Recognition of a flagellar basal body rod protein by a helical minibinder

The target, a flagellar basal body rod protein from a Rhodospirillaceae bacterium, posed a problem of mixed chemistry. Its helices presented a long surface of alanines, branched hydrophobic residues and tyrosines, interrupted by arginines. A binder had to cover the nonpolar stretches while accommodating those charges.

Target sequence: MSIGNAMATAVSGLNNAALTYRTAAHNVVNVRTEGFKALEVRTETHVAGAATVVRRHVVETERPADYAREAITMIQARISYSANAQVITSLGKLSGALFDIKS

The starting design was a 72-residue minibinder with three helices: SPEAAEKLIEEVKRIGDAQRPGPGDPVVRRILEEMLEGAEEALEKAEEDGLDEDILRLLRVMVDQDKDALSA

A model of the two together, with the target as the first chain:
Amino acid sequence: MSIGNAMATAVSGLNNAALTYRTAAHNVVNVRTEGFKALEVRTETHVAGAATVVRRHVVETERPADYAREAITMIQARISYSANAQVITSLGKLSGALFDIKS
Amino acid sequence: SPEAAEKLIEEVKRIGDAQRPGPGDPVVRRILEEMLEGAEEALEKAEEDGLDEDILRLLRVMVDQDKDALSA
Repeated sequence: MSIGNAMATAVSGLNNAALTYRTAAHNVVNVRTEGFKALEVRTETHVAGAATVVRRHVVETERPADYAREAITMIQARISYSANAQVITSLGKLSGALFDIKS
Repeated sequence: SPEAAEKLIEEVKRIGDAQRPGPGDPVVRRILEEMLEGAEEALEKAEEDGLDEDILRLLRVMVDQDKDALSA
């Protein structure tokens, strides 16, 4: 795993967390909406040559929105966001340190 | 129940306090701004629709946490 690949993976994780967070927020406000079916983020991973490609889709489920489920999903998405943000920050610090050594 | 909702909100606050990342990286900051926008849109809709206090309190906590993270 190169630094560039690790960075791309962490950025993909940030985007997934943000989409999950926003999708769950949308579900929360529809807890009382008649006939509303909860939306869910699906993540598909494909290998294309030497690279891994991640695709994200929002799909309609068969279940109604549930306050507790969606609130927990928002919390989990924030945790995932924070973890990926830390990776990006750490990789940025590592790249900067390597640059300083060479300069 | 009201007790369960209040307990969940307290956990959300505790987790947010423990997760104070500084969003120095432009990508990290931009994506947090998108999360805040989503939470703000949800809160606005919840207020317009007169939804339950538990929903309003959760969304306000999430918005406040996103704003705090952007200020770090």

All structures were computed, and each effect came from comparing predicted interfaces rather than from measurement. Every round applied substitutions to the binder that was the best design so far.

Round 1. K45N/A46R/A69V changed K45, which rested against target V29, and two alanines that grazed target V29 and R78. Our model suggested that these substitutions severely hindered recognition. No reliable pose emerged. Asparagine may have been too short to cover the valine, although any of the changes could have been responsible.

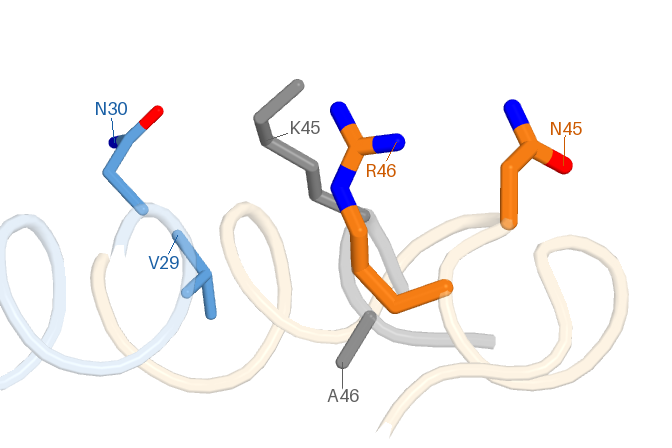
A46R and K45N, laid onto the earlier design's pose, near target V29 and N30, with old side chains gray, new ones orange and target residues blue. These views use one predicted model apiece and draw its polar contacts as dashes; the text follows the consensus of the predictions, so the two can differ.

Round 2. L8Y/A39W/A42M enlarged residues that lay against target A71, Y21 and A25, respectively. The set was predicted to be strongly affinity-reducing. The binder could not be placed with confidence, perhaps because larger side chains held the helices apart where alanines had allowed a close approach.

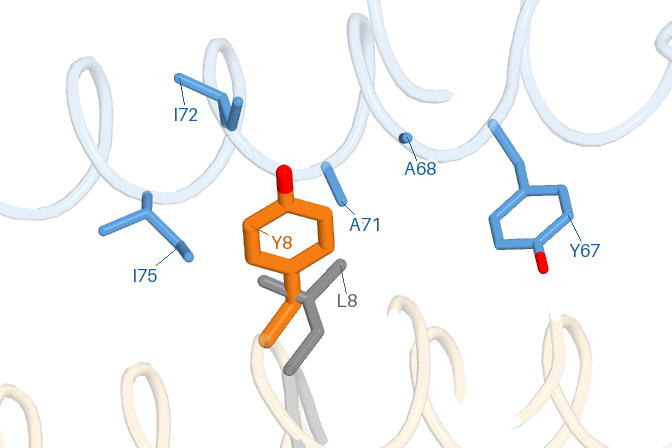
L8Y with target Y67, A68, A71, I72 and I75.

Round 3. Q19R/M35F/D52P replaced Q19, which touched target I79 and hydrogen-bonded to S82; M35, nestled among target A18, Y21, R78 and Y81; and D52, salt-bridged to target R32. The variant probably bound much worse. Its pose was uncertain. A rigid ring may have fitted poorly where methionine could bend.

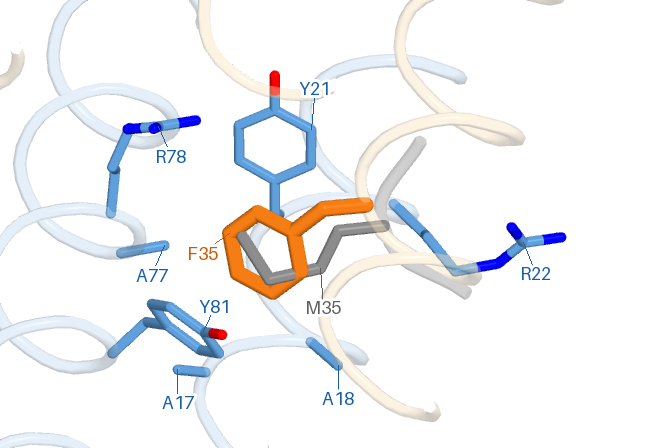
M35F with target A17, A18, Y21, R22, A77, R78 and Y81.

Round 4. L58A/Q65Y/K67R altered L58, packed against target V28, Y67 and A71; Q65, at the edge of target R78; and K67, which had no lasting contact. The variant was predicted to bind far worse. A58 lost the leucine's contacts, Y65 only brushed R78, and R67 remained unengaged. Binder E34 gained a salt bridge to target R22 while D52 lost its own. Lost hydrophobic packing was a plausible cause.

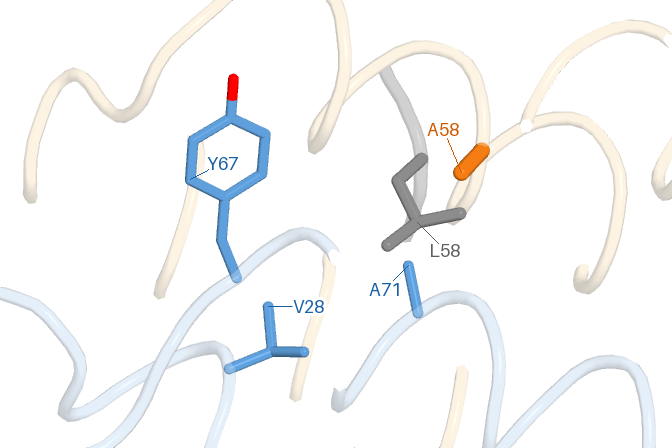
L58A with target V28, Y67 and A71.

Round 5. L8A/Q19E/M35F changed the residues facing target A71, the I79/S82 patch and the cleft between Y21 and Y81. The model indicated greatly impaired recognition and gave no dependable pose. Phenylalanine at 35 was again a suspect, as was the smaller nonpolar surface at 8.

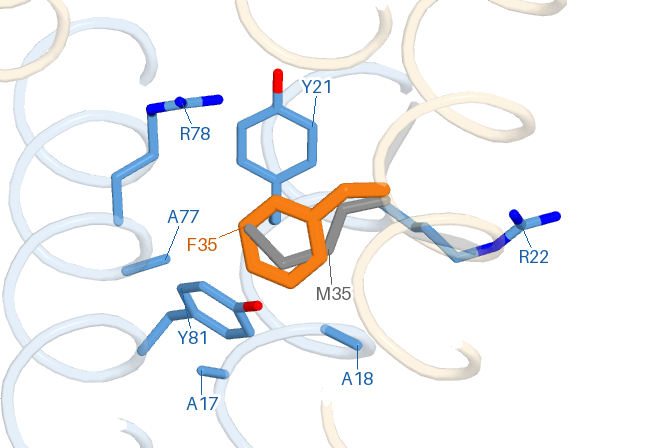
M35F among target A17, A18, Y21, R22, A77, R78 and Y81.

Round 6. L32N/E37W/A69I replaced L32, which lay against target Y81, and two residues that skimmed target R22 and R78. The computed effect was a large loss of affinity. N32 still met Y81, W37 found no stable partner, and I69 remained marginal. Binder Q65 gained a hydrogen bond to target R78, but L59 left target M74 and M62 left R78. An amide was probably a poorer cover for the tyrosine ring than leucine.

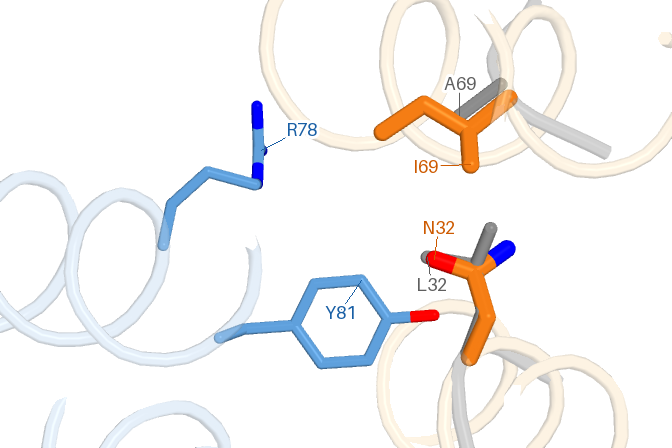
L32N and A69I with target R78 and Y81.

Round 7. E34L/I55A/M62Y changed E34, just reaching target R22; I55, against target V28 and Y67; and M62, against target Y21, M74 and R78. Binding was probably much weaker. L34 stayed peripheral, and A55 retained only Y67. Y62 kept Y21 and M74 and hydrogen-bonded to the backbone of target A71, but lost R78. Binder L59 also left M74, so the new bond apparently did not offset the lost packing.

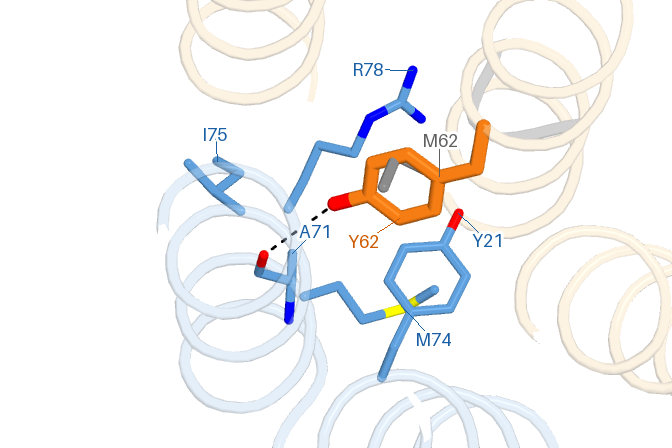
M62Y with target Y21, A71, M74, I75 and R78.

Round 8. V28Y/M35Y/L51E replaced V28, which touched target A85 and I88 and made a backbone hydrogen bond to Y81; M35, in its cleft; and L51, against target V29. The variant was expected to bind far worse. No convincing complex formed, possibly because the tyrosines crowded sites occupied by smaller side chains.

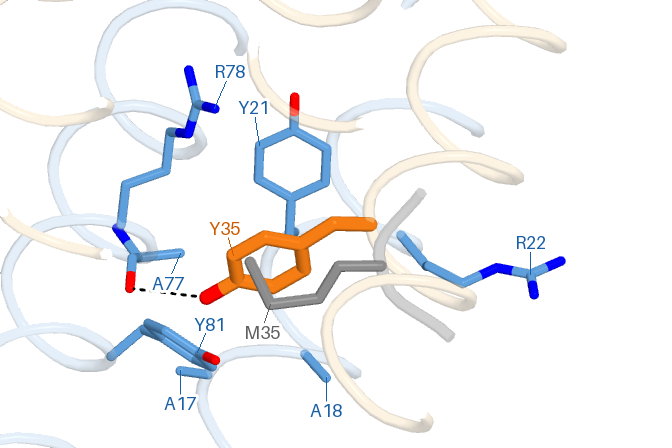
M35Y with target A17, A18, Y21, R22, A77, R78 and Y81.

Round 9. V12S/M35F/M62I altered V12, against target I75, and both methionines flanking target Y21 and R78. The model suggested a sharp decline in recognition. The pose was unresolved. Neither a ring nor a β-branched side chain was likely to reproduce methionine's flexible reach.

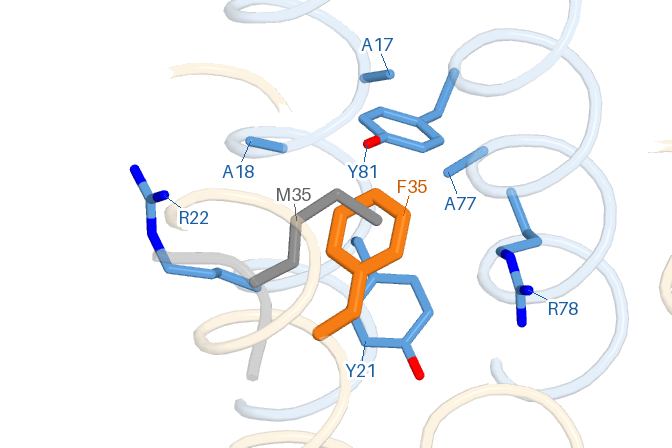
M35F beside target A17, A18, Y21, R22, A77, R78 and Y81.

Round 10. L8N/I31L/K45P changed residues resting on target A71, on L14 and Y81, and on V29, respectively. The combination was classed by prediction as strongly affinity-reducing, with no trustworthy pose. Proline may have disrupted the binder's second helix, and asparagine put a polar group at a nonpolar contact.

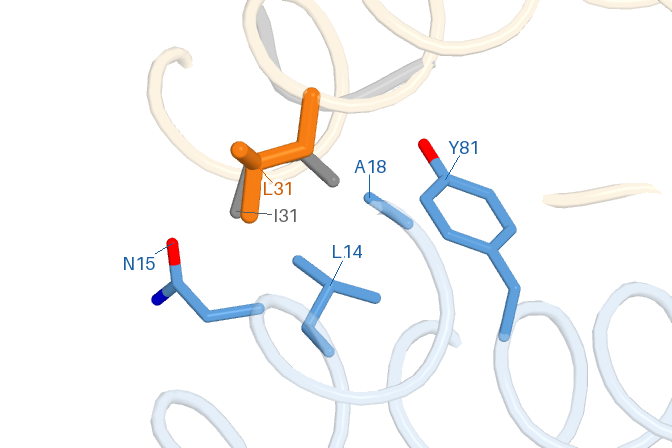
I31L with target L14, N15, A18 and Y81.

Round 11. L8F/A42L/M62L replaced the residues against target A71, A25 and the Y21/M74/R78 patch. This variant probably bound much less well. It had no well-defined placement. All the replacements were hydrophobic, which suggested that shape mattered as well as nonpolar character.

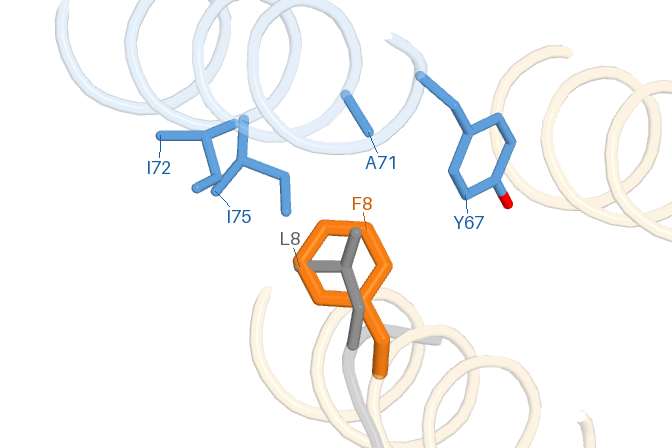
L8F with target Y67, A71, I72 and I75.

Round 12. E34R/D52N/Q65A removed D52's salt bridge to target R32 and changed residues bordering target R22 and R78. The variant was predicted to bind far worse, and its pose was unreliable. Removing two negative charges and adding a positive one may have been unfavorable opposite these arginines.

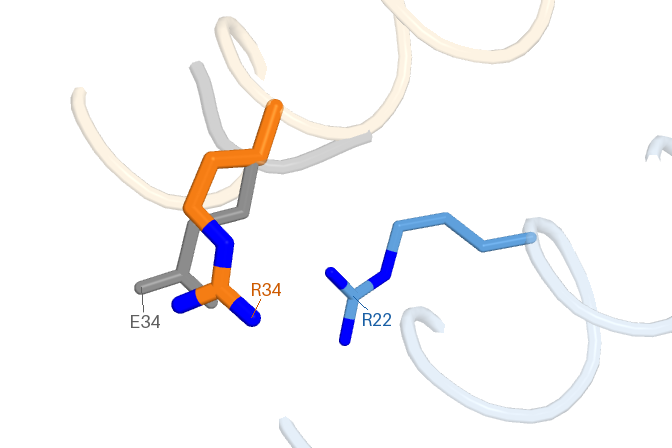
E34R with target R22.

Round 13. V12A/Q19E/G22N changed V12, against target I75; Q19, which engaged target I79 and S82; and G22, a loop residue without a persistent contact. Our model suggested greatly enhanced recognition, and this became the best design so far. A12 still met I75, E19 only grazed S82, N22 brushed target T89, and binder Q65 gained a backbone hydrogen bond with target R78. These modest changes did not explain the gain. Q19E had also appeared in round 5, so it did not guarantee improvement.

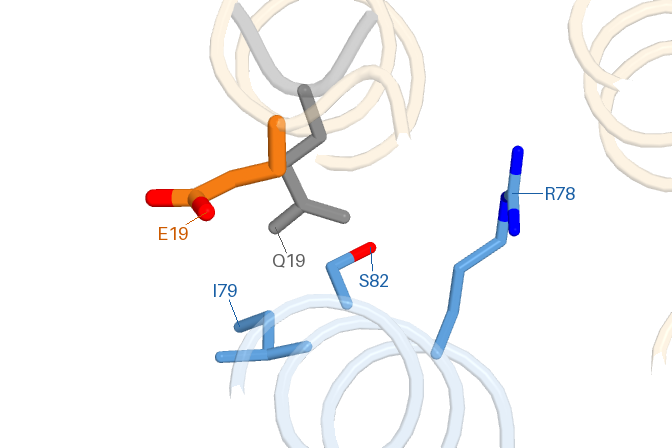
Q19E with target R78, I79 and S82.

Round 14. On this new background, I9V/D25A/M62L replaced I9, which skimmed target Y67; D25, against target I88; and M62, against target Y21, M74 and R78. The predicted effect was strongly affinity-reducing. The pose shifted, V9 and A25 disengaged, and L62 exchanged Y21 for target I75. Binder E34 gained a salt bridge to target R22 as D52 lost its own. Losing the Y21 and I88 contacts may have contributed.

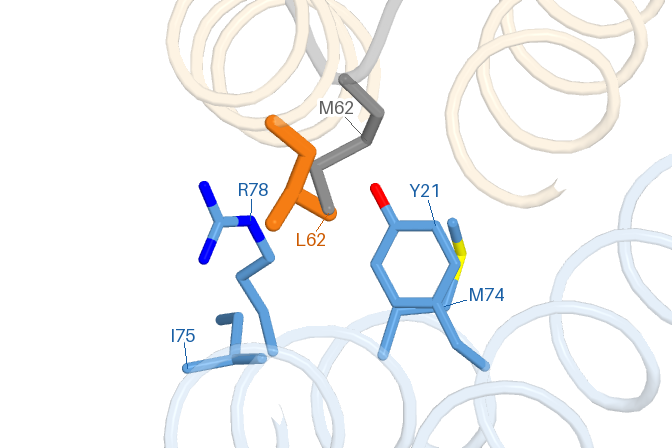
M62L with target Y21, M74, I75 and R78.

Round 15. M35F/M62L/D66N changed both methionines around target Y21, along with D66, which hydrogen-bonded to that tyrosine and salt-bridged to target R78. Binding was probably far poorer. No credible pose remained, perhaps because packing and charge pairing were disturbed together at one patch.

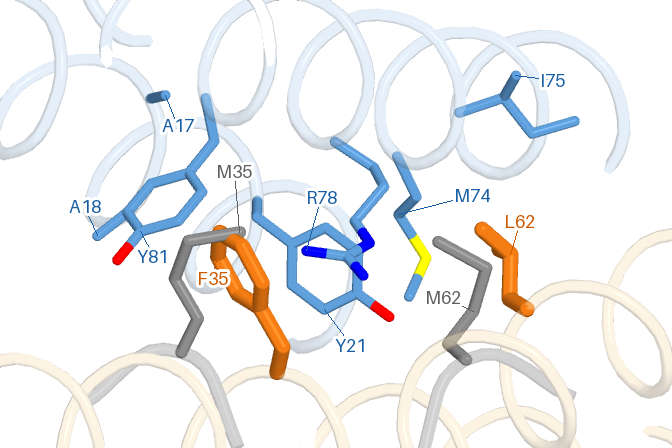
M35F and M62L with target A17, A18, Y21, M74, I75, R78 and Y81.

Round 16. I15R/K45R/L51A replaced I15, against target I79, and two residues against target V29. The variant was predicted to bind better and became the best design so far. In a shifted pose, R15 still packed on I79, A51 met target Y67, and R45 both covered V29 and hydrogen-bonded to its backbone. Binder E34 formed a salt bridge with target R22, while D52's bridge to target R32 disappeared. Arginine's nonpolar stem and hydrogen-bonding tip plausibly suited position 45, though its contribution was not isolated.

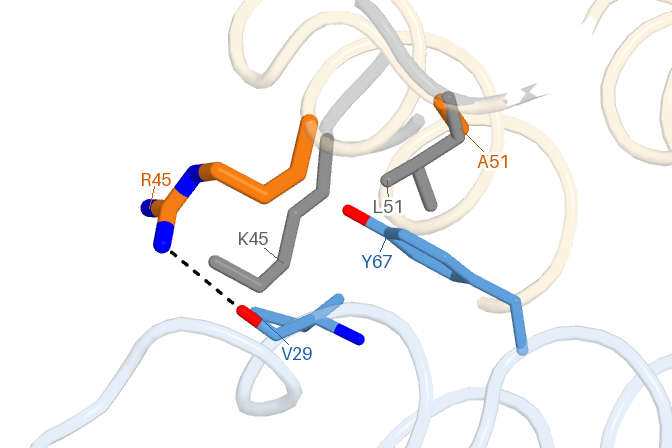
K45R and L51A with target V29 and Y67, the old binder laid onto the new pose.

Round 17. R45Y/A46F/L59E removed the new arginine at target V29 and changed residues against target Y67 and M74. The model pointed to severely hindered recognition and offered no secure pose. Aromatic crowding, loss of the hydrogen bond, or a carboxylate against methionine could each have contributed.

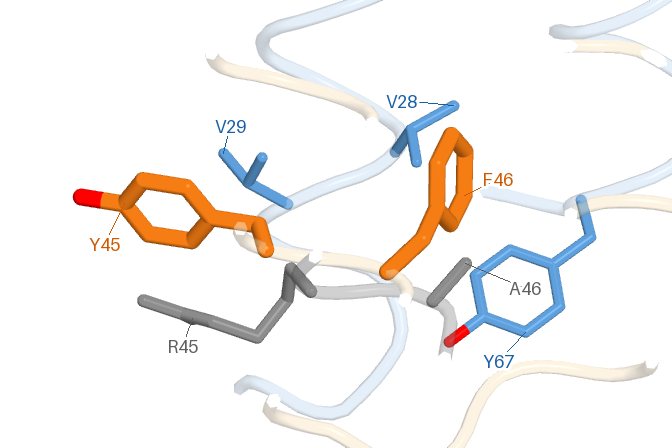
R45Y and A46F with target V28, V29 and Y67.

Round 18. E19R/D49L/M62E replaced residues against target Q86, R32 and the Y21/M74/I75 patch, respectively. The set was computed to reduce affinity greatly. R19 made a backbone hydrogen bond with Q86, and L49 stayed against R32. E62 kept its packing, hydrogen-bonded to Y21 and salt-bridged to target R78, while binder E34 and M35 stopped packing against target R22. The cost of burying a carboxylate may have outweighed the added bonds.

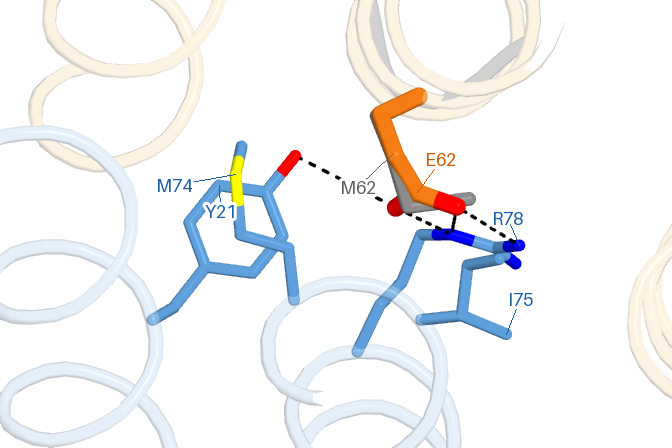
M62E with target Y21, M74, I75 and R78.

The best design overall came from round 16 and carried V12A/I15R/Q19E/G22N/K45R/L51A. It had a confidently modelled interface and was predicted to bind far better than the start.

Final sequence: SPEAAEKLIEEAKRRGDAERPNPGDPVVRRILEEMLEGAEEALERAEEDGADEDILRLLRVMVDQDKDALSA

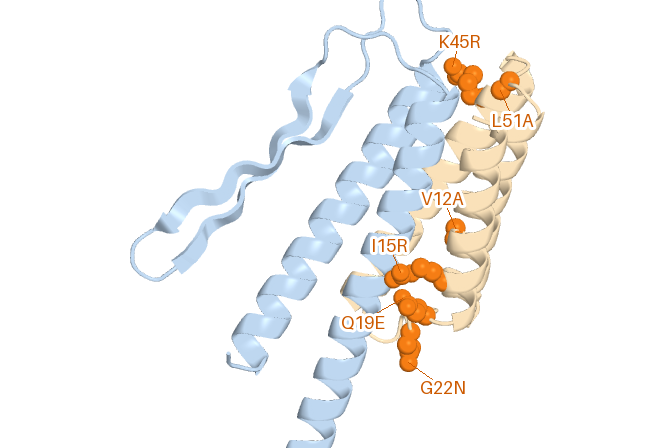
The final complex, with the target pale blue, the binder pale orange and side chains differing from the start as orange spheres.

Because substitutions always came in groups, the preferences of individual positions remained inferences. The predictions favored flexible methionines at binder positions 35 and 62 around target Y21, and alanines at 39, 42 and 46, where the chains approached closely. Aliphatic residues carried much of the remaining interface: binder V28, I31 and L32 around target Y81, and L8, I55, L58 and L59 along the target helix from Y67 to I75.

The favored polar contacts paired binder D66 with target Y21 and R78, E34 with target R22, R45 with the backbone of target V29, and N22 with target T89. The salt bridge from binder D52 appeared dispensable. The predictions argued against aromatic rings at 8, 35 or 62, bulk at the close-packed alanines, truncation of 55 or 58, and charge at 59 or 62, even when a substitution added a hydrogen bond or salt bridge.